# Designing a minibinder against a Streptomyces pyrrolo-quinoline quinone repeat protein

The target is a pyrrolo-quinoline quinone repeat domain-containing protein from Streptomyces, or possibly one domain of it: MDAASGGRRWQRSYGRDTWPTPAVGDGTVYLGSNGWYLWAVDAATGKERWKQETGAAHQSSPTVAEDTVYIGSEDMSLRAVNAATGEERCRLHTRGKVNSPPVVADGSVYVSSQDNFLHAVHT

The starting design is a minibinder of 77 residues with three helices: MLSSKERRMAIHAMIAVLINRLDELEAKGKSEKVKEAKKKAKEYQEEGKKFKGGSEEQYRAFWSAFQKILELIEKLQ

Predicted complex (target, then binder):
Amino acid sequence: MDAASGGRRWQRSYGRDTWPTPAVGDGTVYLGSNGWYLWAVDAATGKERWKQETGAAHQSSPTVAEDTVYIGSEDMSLRAVNAATGEERCRLHTRGKVNSPPVVADGSVYVSSQDNFLHAVHT
Amino acid sequence: MLSSKERRMAIHAMIAVLINRLDELEAKGKSEKVKEAKKKAKEYQEEGKKFKGGSEEQYRAFWSAFQKILELIEKLQ
Repeated sequence: MDAASGGRRWQRSYGRDTWPTPAVGDGTVYLGSNGWYLWAVDAATGKERWKQETGAAHQSSPTVAEDTVYIGSEDMSLRAVNAATGEERCRLHTRGKVNSPPVVADGSVYVSSQDNFLHAVHT
Repeated sequence: MLSSKERRMAIHAMIAVLINRLDELEAKGKSEKVKEAKKKAKEYQEEGKKFKGGSEEQYRAFWSAFQKILELIEKLQ
């Protein structure tokens, strides 16, 4: 059996999906999942630093900026959580789902919402 | 957009999450129920060790596999 061929078959078996993508910042990997958890994992050792339950609503890919992780949600919110602990610092409520990754620029965080507005908050 | 190095870091982290969650379930006495998920997590780990930070498609396969395997694990609660 050709091991290389087997590895390529494994990769094709899983295909593509629209699940949240990871974020990386300051030696930590932030992993989201739809309806389960947001994990913070040490990038060098693979050890969990923290995990926080996110509830049933689907979450966007996280975006990390310094000491804060920003996450959009289909519960119509943008959350800012402490990067070290996962504890929520604040939450912006929108009138539509927030499933696009937040974008950080020039001291602000921008999110597109399904309410057809671009929302901005100061960091 | 993750770099190749960051993609490798992310795959390593995803492996660790799957292993840790399976260990937690086994500690709760669910060893028999997790056998299929453990097999898939082991395959994931072996394929992840081979990942060199190549194409976006390769990375997306790891990302998709992580979510599907995690779904199997979380249904066992």

The site combines target strands bearing Val24, Val29, Leu31, Trp39 and Val41 with loops around Trp19, Gly32 and Gly46. Binder helices 1 and 3 lie against this largely nonpolar surface. All structures and binding effects described here are computational predictions, not laboratory measurements. Each candidate is built from, and compared with, the best sequence so far, called the working design.

## E24H

Predicted affinity decreases sharply with E24H. Binder Glu24 forms a salt bridge with target Lys51, although it also lies near the like-charged target Glu48. Histidine removes the negative charge, so losing that bridge may contribute, but the candidate cannot be placed reliably enough to check.

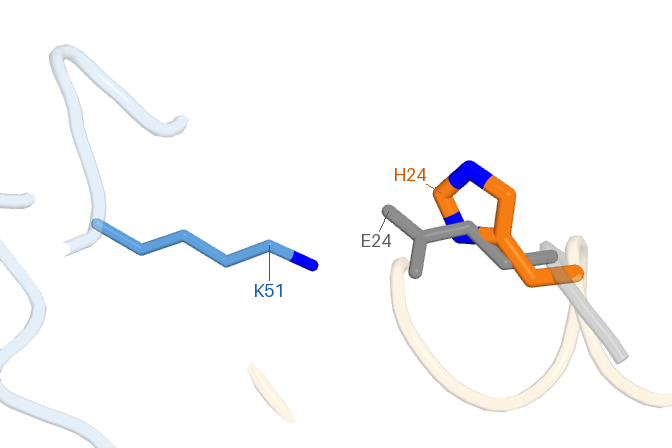
E24H is overlaid on the earlier design's pose near target Lys51, with the old side chain gray, the new one orange and the target residue blue. The close-ups each come from a single predicted structure, whose polar contacts are dashed; a bond that most other predictions lack is treated as absent in the text.

## M14I

M14I also brings a large decrease in predicted affinity. Binder Met14 rests against target Leu31. Isoleucine is similarly hydrophobic but shorter and branched near the backbone, so it may fit poorly where flexible methionine fits well. The candidate's binding geometry is uncertain.

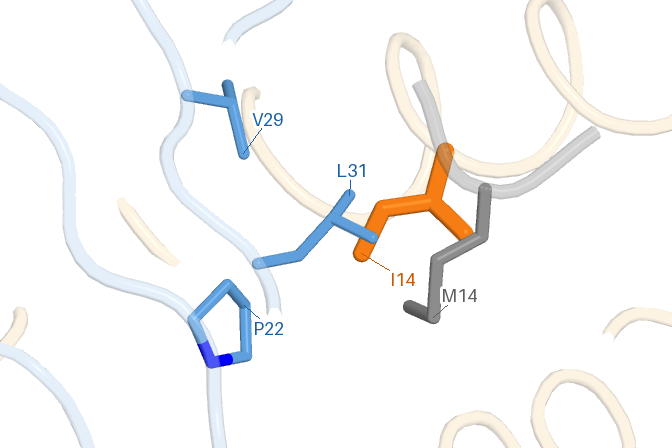
M14I is shown with target Pro22, Val29 and Leu31.

## E6N + A61N

With E6N + A61N, predicted affinity decreases. Binder Glu6 originally touches target Val24, and binder Ala61 touches target Gln11. Asparagine favors helices less than either residue, which could matter, but there is no dependable model of the complex and neither substitution is tested alone.

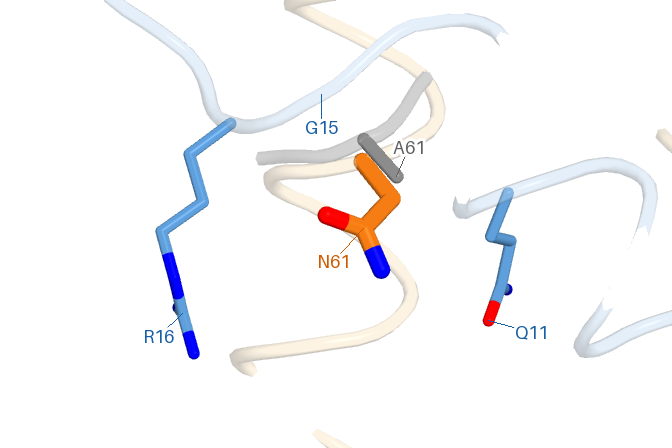
A61N appears beside target Gln11, Gly15 and Arg16.

## V17F

V17F increases predicted affinity and is carried forward. In binder helix 1, Val17 contacts target Trp39, whereas Phe17 also reaches target Val41 and Gly46. The likely benefit is that a larger nonpolar side chain covers more of this patch. Other contacts adjust too: binder Ala13 trades target Val41 for Ala43, and binder Ser64 gains a hydrogen bond to target Trp19.

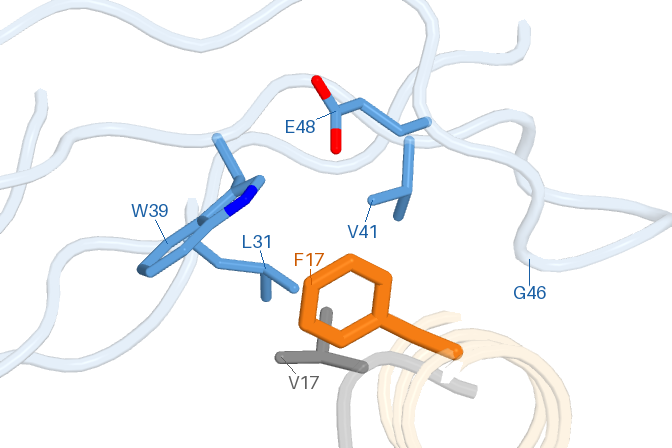
V17F is drawn among target Leu31, Trp39, Val41, Gly46 and Glu48.

## M9Q

Predicted affinity is essentially unchanged by M9Q, which is not kept. Methionine and glutamine both lie against target Ala43, suggesting that this contact accepts a polar side chain of similar length.

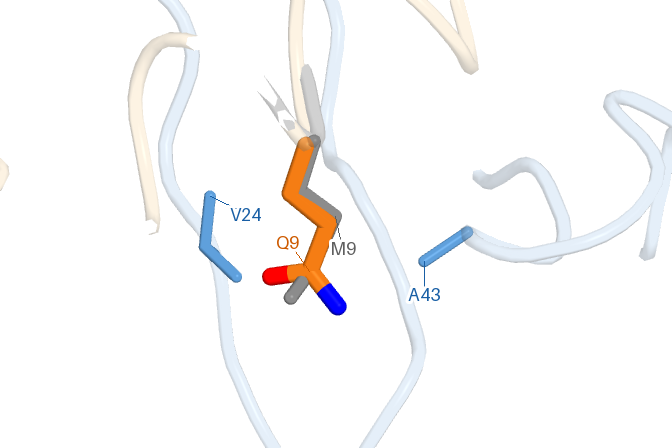
M9Q is shown with target Val24 and Ala43.

## M9I + Y59F

Predicted affinity increases with M9I + Y59F, and both join V17F in the working design. Binder Met9 contacts target Ala43, while Ile9 only grazes target Val24, Val29 and Ala43. Binder position 59 loses its hydroxyl but keeps its ring against target Pro22.

Elsewhere, binder Glu6 regains a contact with target Val24 and binder His12 meets target Ala44, while contacts with target Gln11 are lost. Helix 1 may be seated better, but the gain cannot be assigned to either substitution.

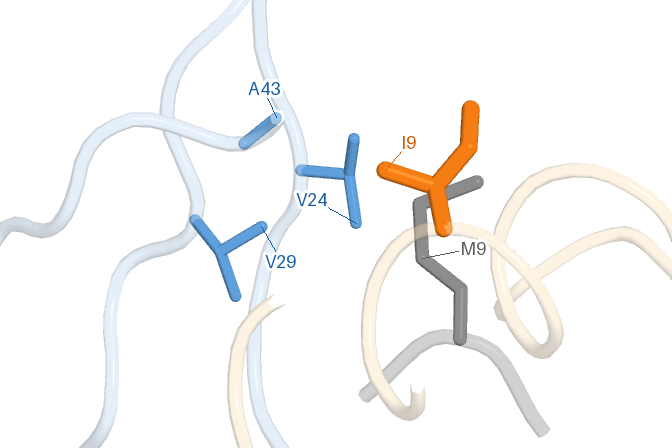
M9I appears with target Val24, Val29 and Ala43.

## W63H

W63H gives an increase in predicted affinity and enters the working design. Binder Trp63, in helix 3, spreads across target residues Trp19 to Pro22, plus Leu31 and Gly32. His63 packs only against target Trp19 and Pro22, yet preserves the hydrogen bond to the backbone of target Pro20.

Both rings can donate a hydrogen bond, and the smaller one may do so with less crowding. Broader contact does not always mean a better design.

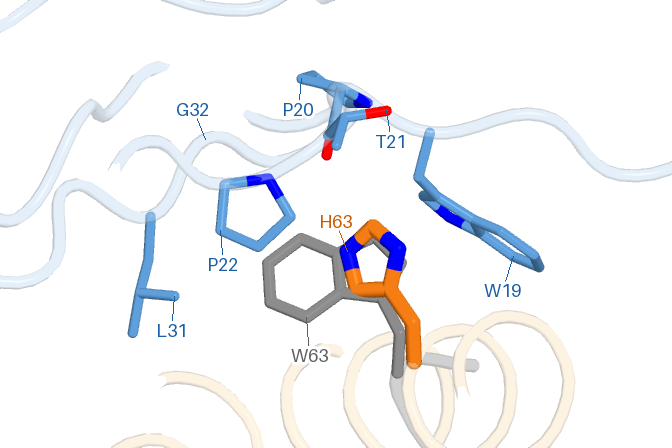
W63H is drawn with target Trp19, Pro20, Thr21, Pro22, Leu31 and Gly32.

## Y44Q + E71D

Y44Q + E71D leaves predicted affinity about the same and is set aside. Binder position 44, in helix 2, has no persistent target contact with either side chain. Binder Glu71 only brushes target Trp19, so the shorter aspartate probably gives up little by losing touch.

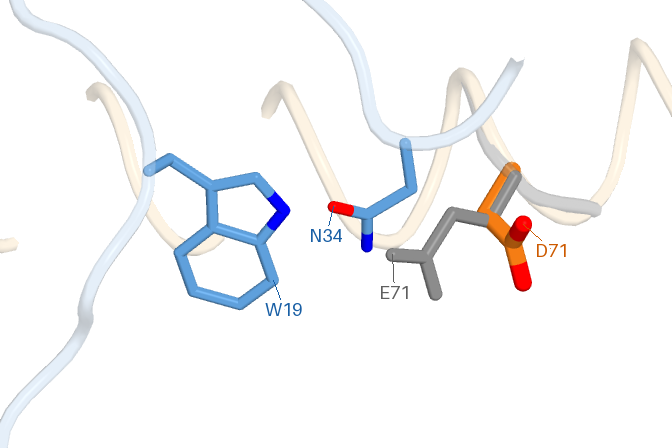
E71D is shown with target Trp19 and Asn34.

## I9Y + H12Y

A decrease in predicted affinity follows I9Y + H12Y. In the working design, binder Ile9 now sits against target Val24, and binder His12 both touches target Ala44 and hydrogen bonds to its backbone. The tyrosines lose these interactions, leaving a faint contact between binder Tyr9 and target Ala43. The rings may be too bulky here, though either substitution could account for the loss.

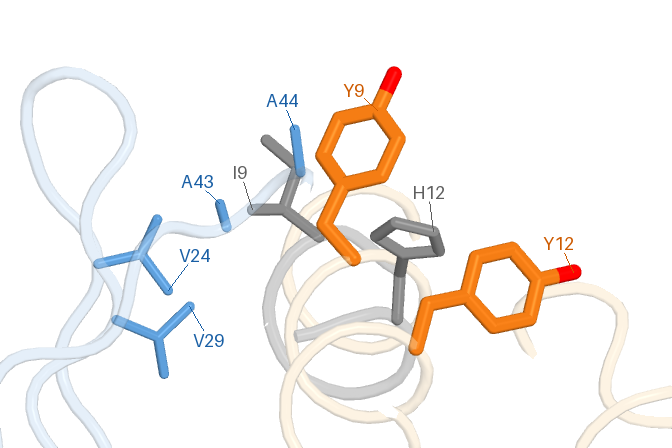
I9Y + H12Y appears with target Val24, Val29, Ala43 and Ala44.

## L72I

Predicted affinity holds steady with L72I, and the working design keeps leucine. Neither side chain engages the target consistently. Small changes appear elsewhere, including a hydrogen bond from binder Glu74 to target Ser33, without net benefit.

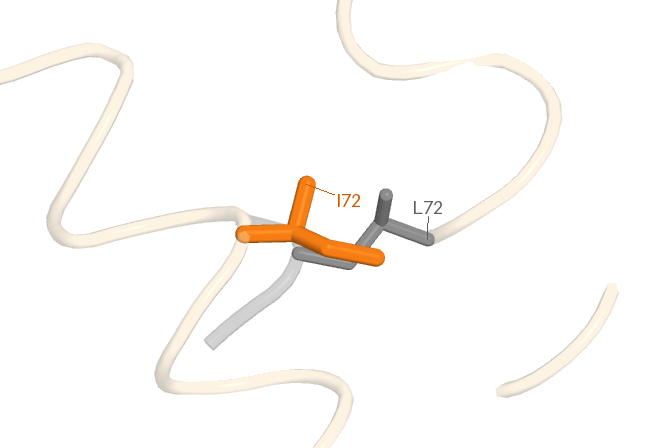
L72I is shown with no target residue close enough to draw.

## A61G

A61G makes little difference to predicted affinity and is not adopted. Binder Ala61 no longer has a stable target contact, and glycine makes none. Glycine generally destabilizes helices, but no such cost is evident here.

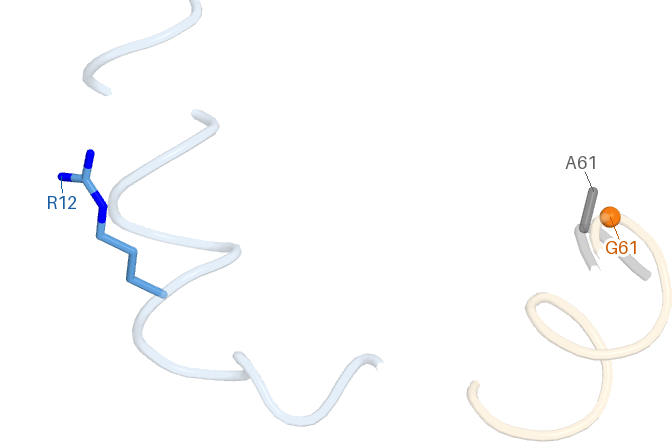
A61G is drawn near target Arg12.

## F17Y + S64V

The pair F17Y + S64V decreases predicted affinity. Binder Phe17 now contacts target Leu31, Trp39 and Val41. Tyrosine keeps the last two and hydrogen bonds to target Glu48, but loses Leu31. Binder Val64 retains serine's contact with target Trp19 and adds target Asp17.

The binder also shifts on the target, so the new hydrogen bond may come at the expense of overall fit. The effects of the two substitutions cannot be separated.

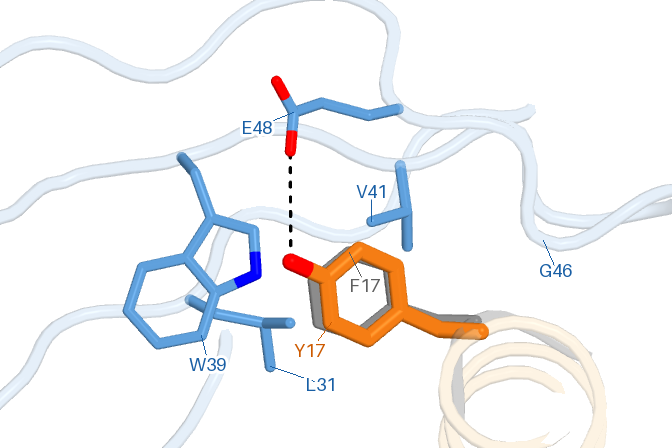
F17Y is shown among target Leu31, Trp39, Val41, Gly46 and Glu48.

## G48A

With G48A, predicted affinity stays level, so glycine remains. This position in binder helix 2 has no lasting target contact before or after. Binder His12 loses its interactions with target Ala44 while binder Phe17 gains target Gly46, which suggests that the His12 hydrogen bond is not indispensable.

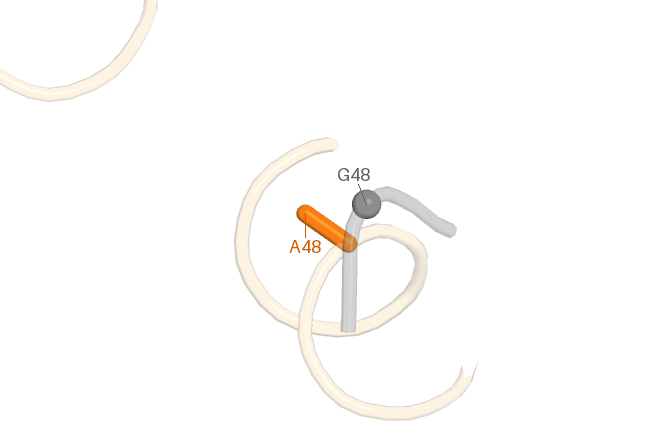
G48A appears with no target residue near enough to include.

## E43A + L70M

E43A + L70M has no clear effect on predicted affinity and is not retained. Binder position 43 makes no regular target contact in either form. At binder position 70, methionine lies against target Trp39 just as leucine does, apparently one adequate hydrophobic partner replacing another.

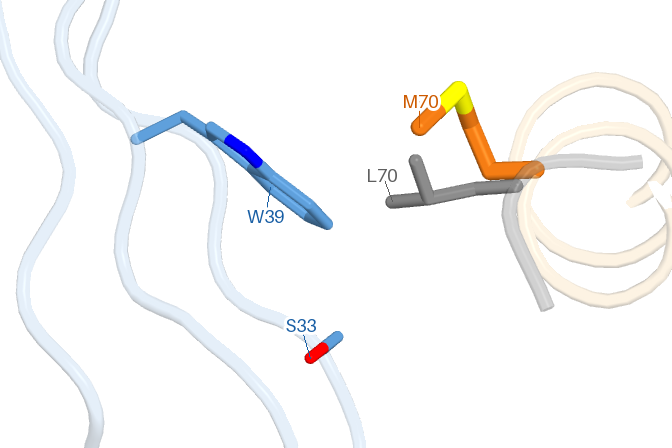
L70M is drawn beside target Ser33 and Trp39.

## L2R + A13P

Predicted affinity decreases greatly with L2R + A13P. Binder Leu2 touches target Thr21, and binder Ala13 fits against target Val29 and Ala43. Proline lacks the backbone amide hydrogen needed within a helix, so distortion of helix 1 is a plausible cause. However, the candidate has no trustworthy placement, and the arginine could also contribute.

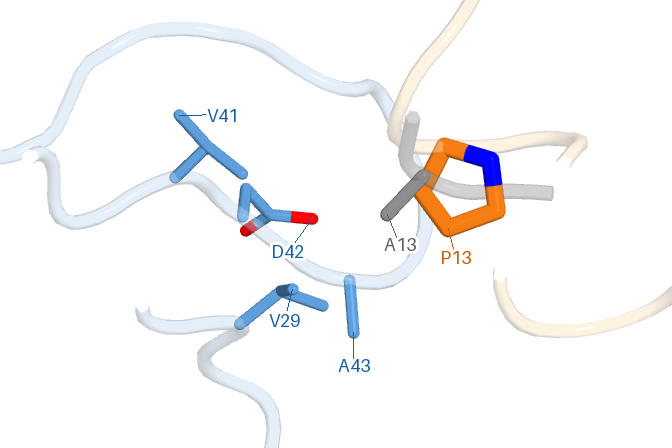
A13P is shown with target Val29, Val41, Asp42 and Ala43.

## F17K + Q67W

F17K + Q67W yields about the same predicted affinity and is not carried forward. Binder Lys17 keeps phenylalanine's contact with target Trp39 but loses target Leu31 and Val41. Binder Gln67 touches target Trp19 and hydrogen bonds to the backbone of target Gly32. Tryptophan gives up that bond but spans target Trp19, Leu31, Gly32, Ser33 and Trp39.

The binder moves, and added packing from helix 3 may offset the loss from helix 1. A neutral pair need not consist of two neutral substitutions.

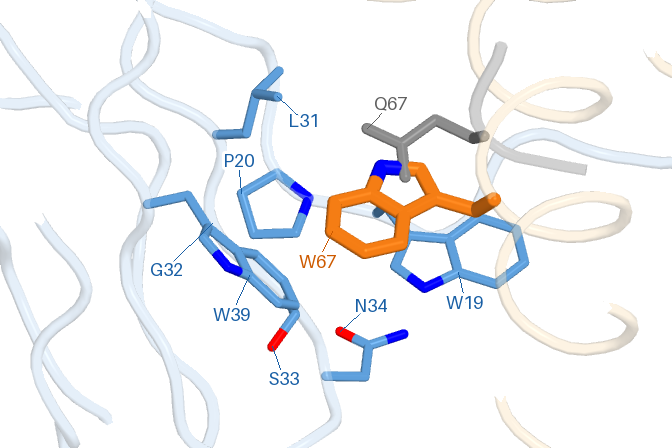
Q67W appears among target residues including Trp19, Leu31, Gly32, Ser33 and Trp39.

## E6D

Predicted affinity barely moves with E6D, and binder Glu6 stays. Aspartate preserves both the negative charge and the contact with target Val24, so the extra length of glutamate seems unnecessary.

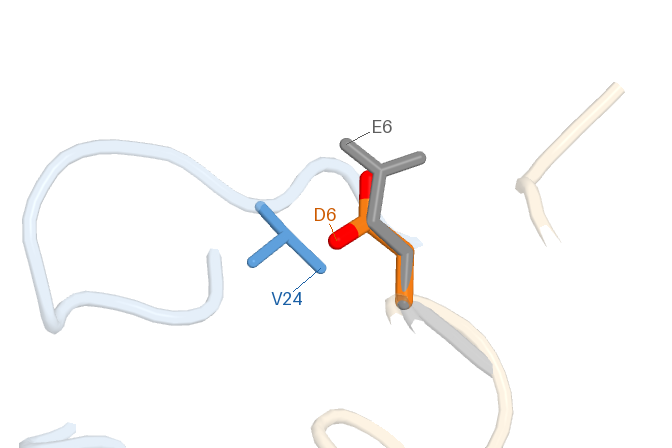
E6D is drawn next to target Val24.

## K68R

K68R leaves predicted affinity much as it is, so the working design keeps lysine. Both side chains rest on target Trp19, and arginine adds a salt bridge to target Asp17. Surface salt bridges often bring little because water already solvates the charges well, which may be the case here.

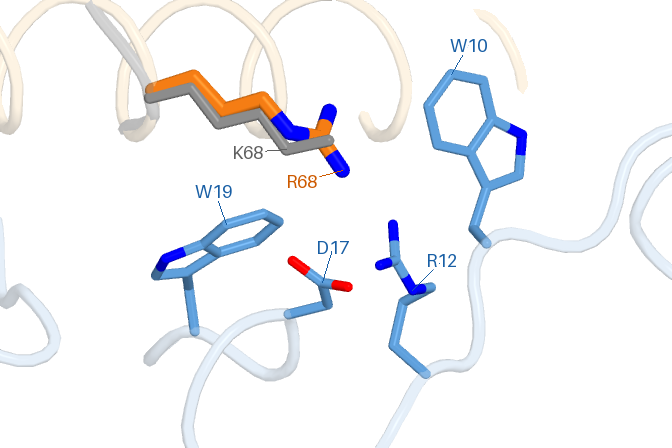
K68R is shown with target Trp10, Arg12, Asp17 and Trp19, with the old binder overlaid on the new pose.

## F17I

No appreciable change in predicted affinity accompanies F17I, and phenylalanine is retained. Binder Ile17 keeps target Trp39 and Val41 while exchanging target Leu31 for Gly46. Hydrogen bonds from binder Asn20 and His63 to the backbones of target Gly46 and Pro20 disappear, and binder Arg60 gains one to the backbone of target Asp17. An aromatic ring therefore appears optional at position 17.

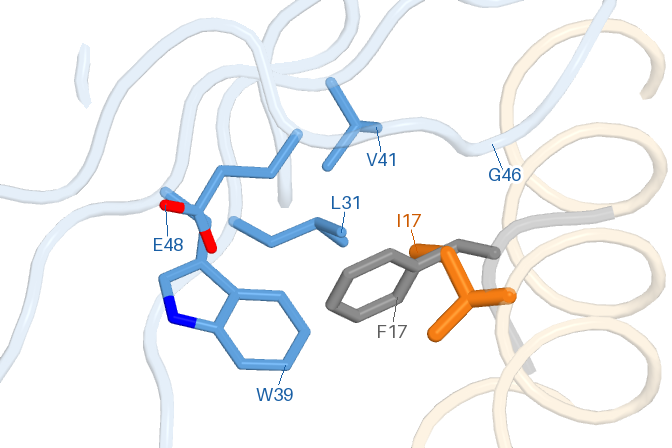
F17I appears with target Leu31, Trp39, Val41, Gly46 and Glu48.

## The final design: M9I + V17F + Y59F + W63H

The best design overall carries these four substitutions, which together give a large increase in predicted affinity over the start. Its interface is modelled with confidence.

Final sequence: MLSSKERRIAIHAMIAFLINRLDELEAKGKSEKVKEAKKKAKEYQEEGKKFKGGSEEQFRAFHSAFQKILELIEKLQ

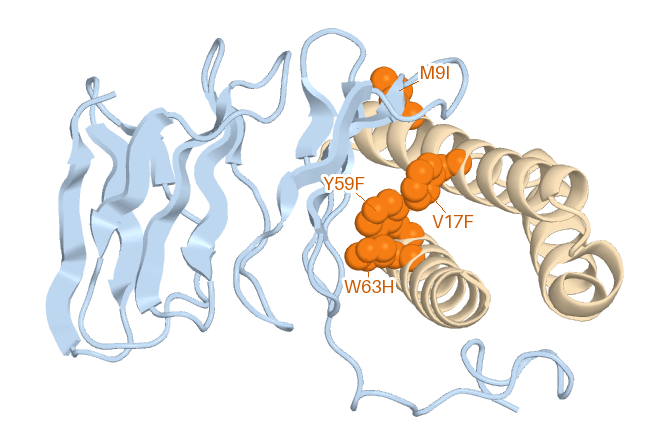
The whole final complex shows the target in pale blue, the binder in pale orange and the side chains of M9I + V17F + Y59F + W63H as orange spheres.

## What this target wants from a binder

On binder helix 1, the predictions favor nonpolar coverage of target Leu31, Trp39 and Val41. Binder position 17 prefers a hydrophobic side chain larger than valine, with phenylalanine and isoleucine performing alike. Lysine is tolerated there alongside Q67W but is untested alone. Flexible Met14 and small Ala13 complete this part of the binder. Binder position 9 accepts methionine, glutamine or isoleucine, and binder His12 and Asn20 offer hydrogen bonds to the target backbone from Ala44 to Gly46.

On binder helix 3, the predictions favor compact histidine over tryptophan at position 63, against target Trp19 and Pro22. Binder Phe59 also covers target Pro22, and binder Ser64, Gln67 and Lys68 gather around target Trp19. Leucine or methionine at binder position 70 suits target Trp39.

The predictions argue most directly against isoleucine at binder position 14 and histidine in place of binder Glu24. With less certainty about which substitution is responsible, they also disfavor L2R + A13P, E6N + A61N, I9Y + H12Y and F17Y + S64V. Substitutions away from the interface and an extra surface salt bridge bring no predicted gain. What the predictions appear to favor is side chains sized to fit this surface, presented on intact helices.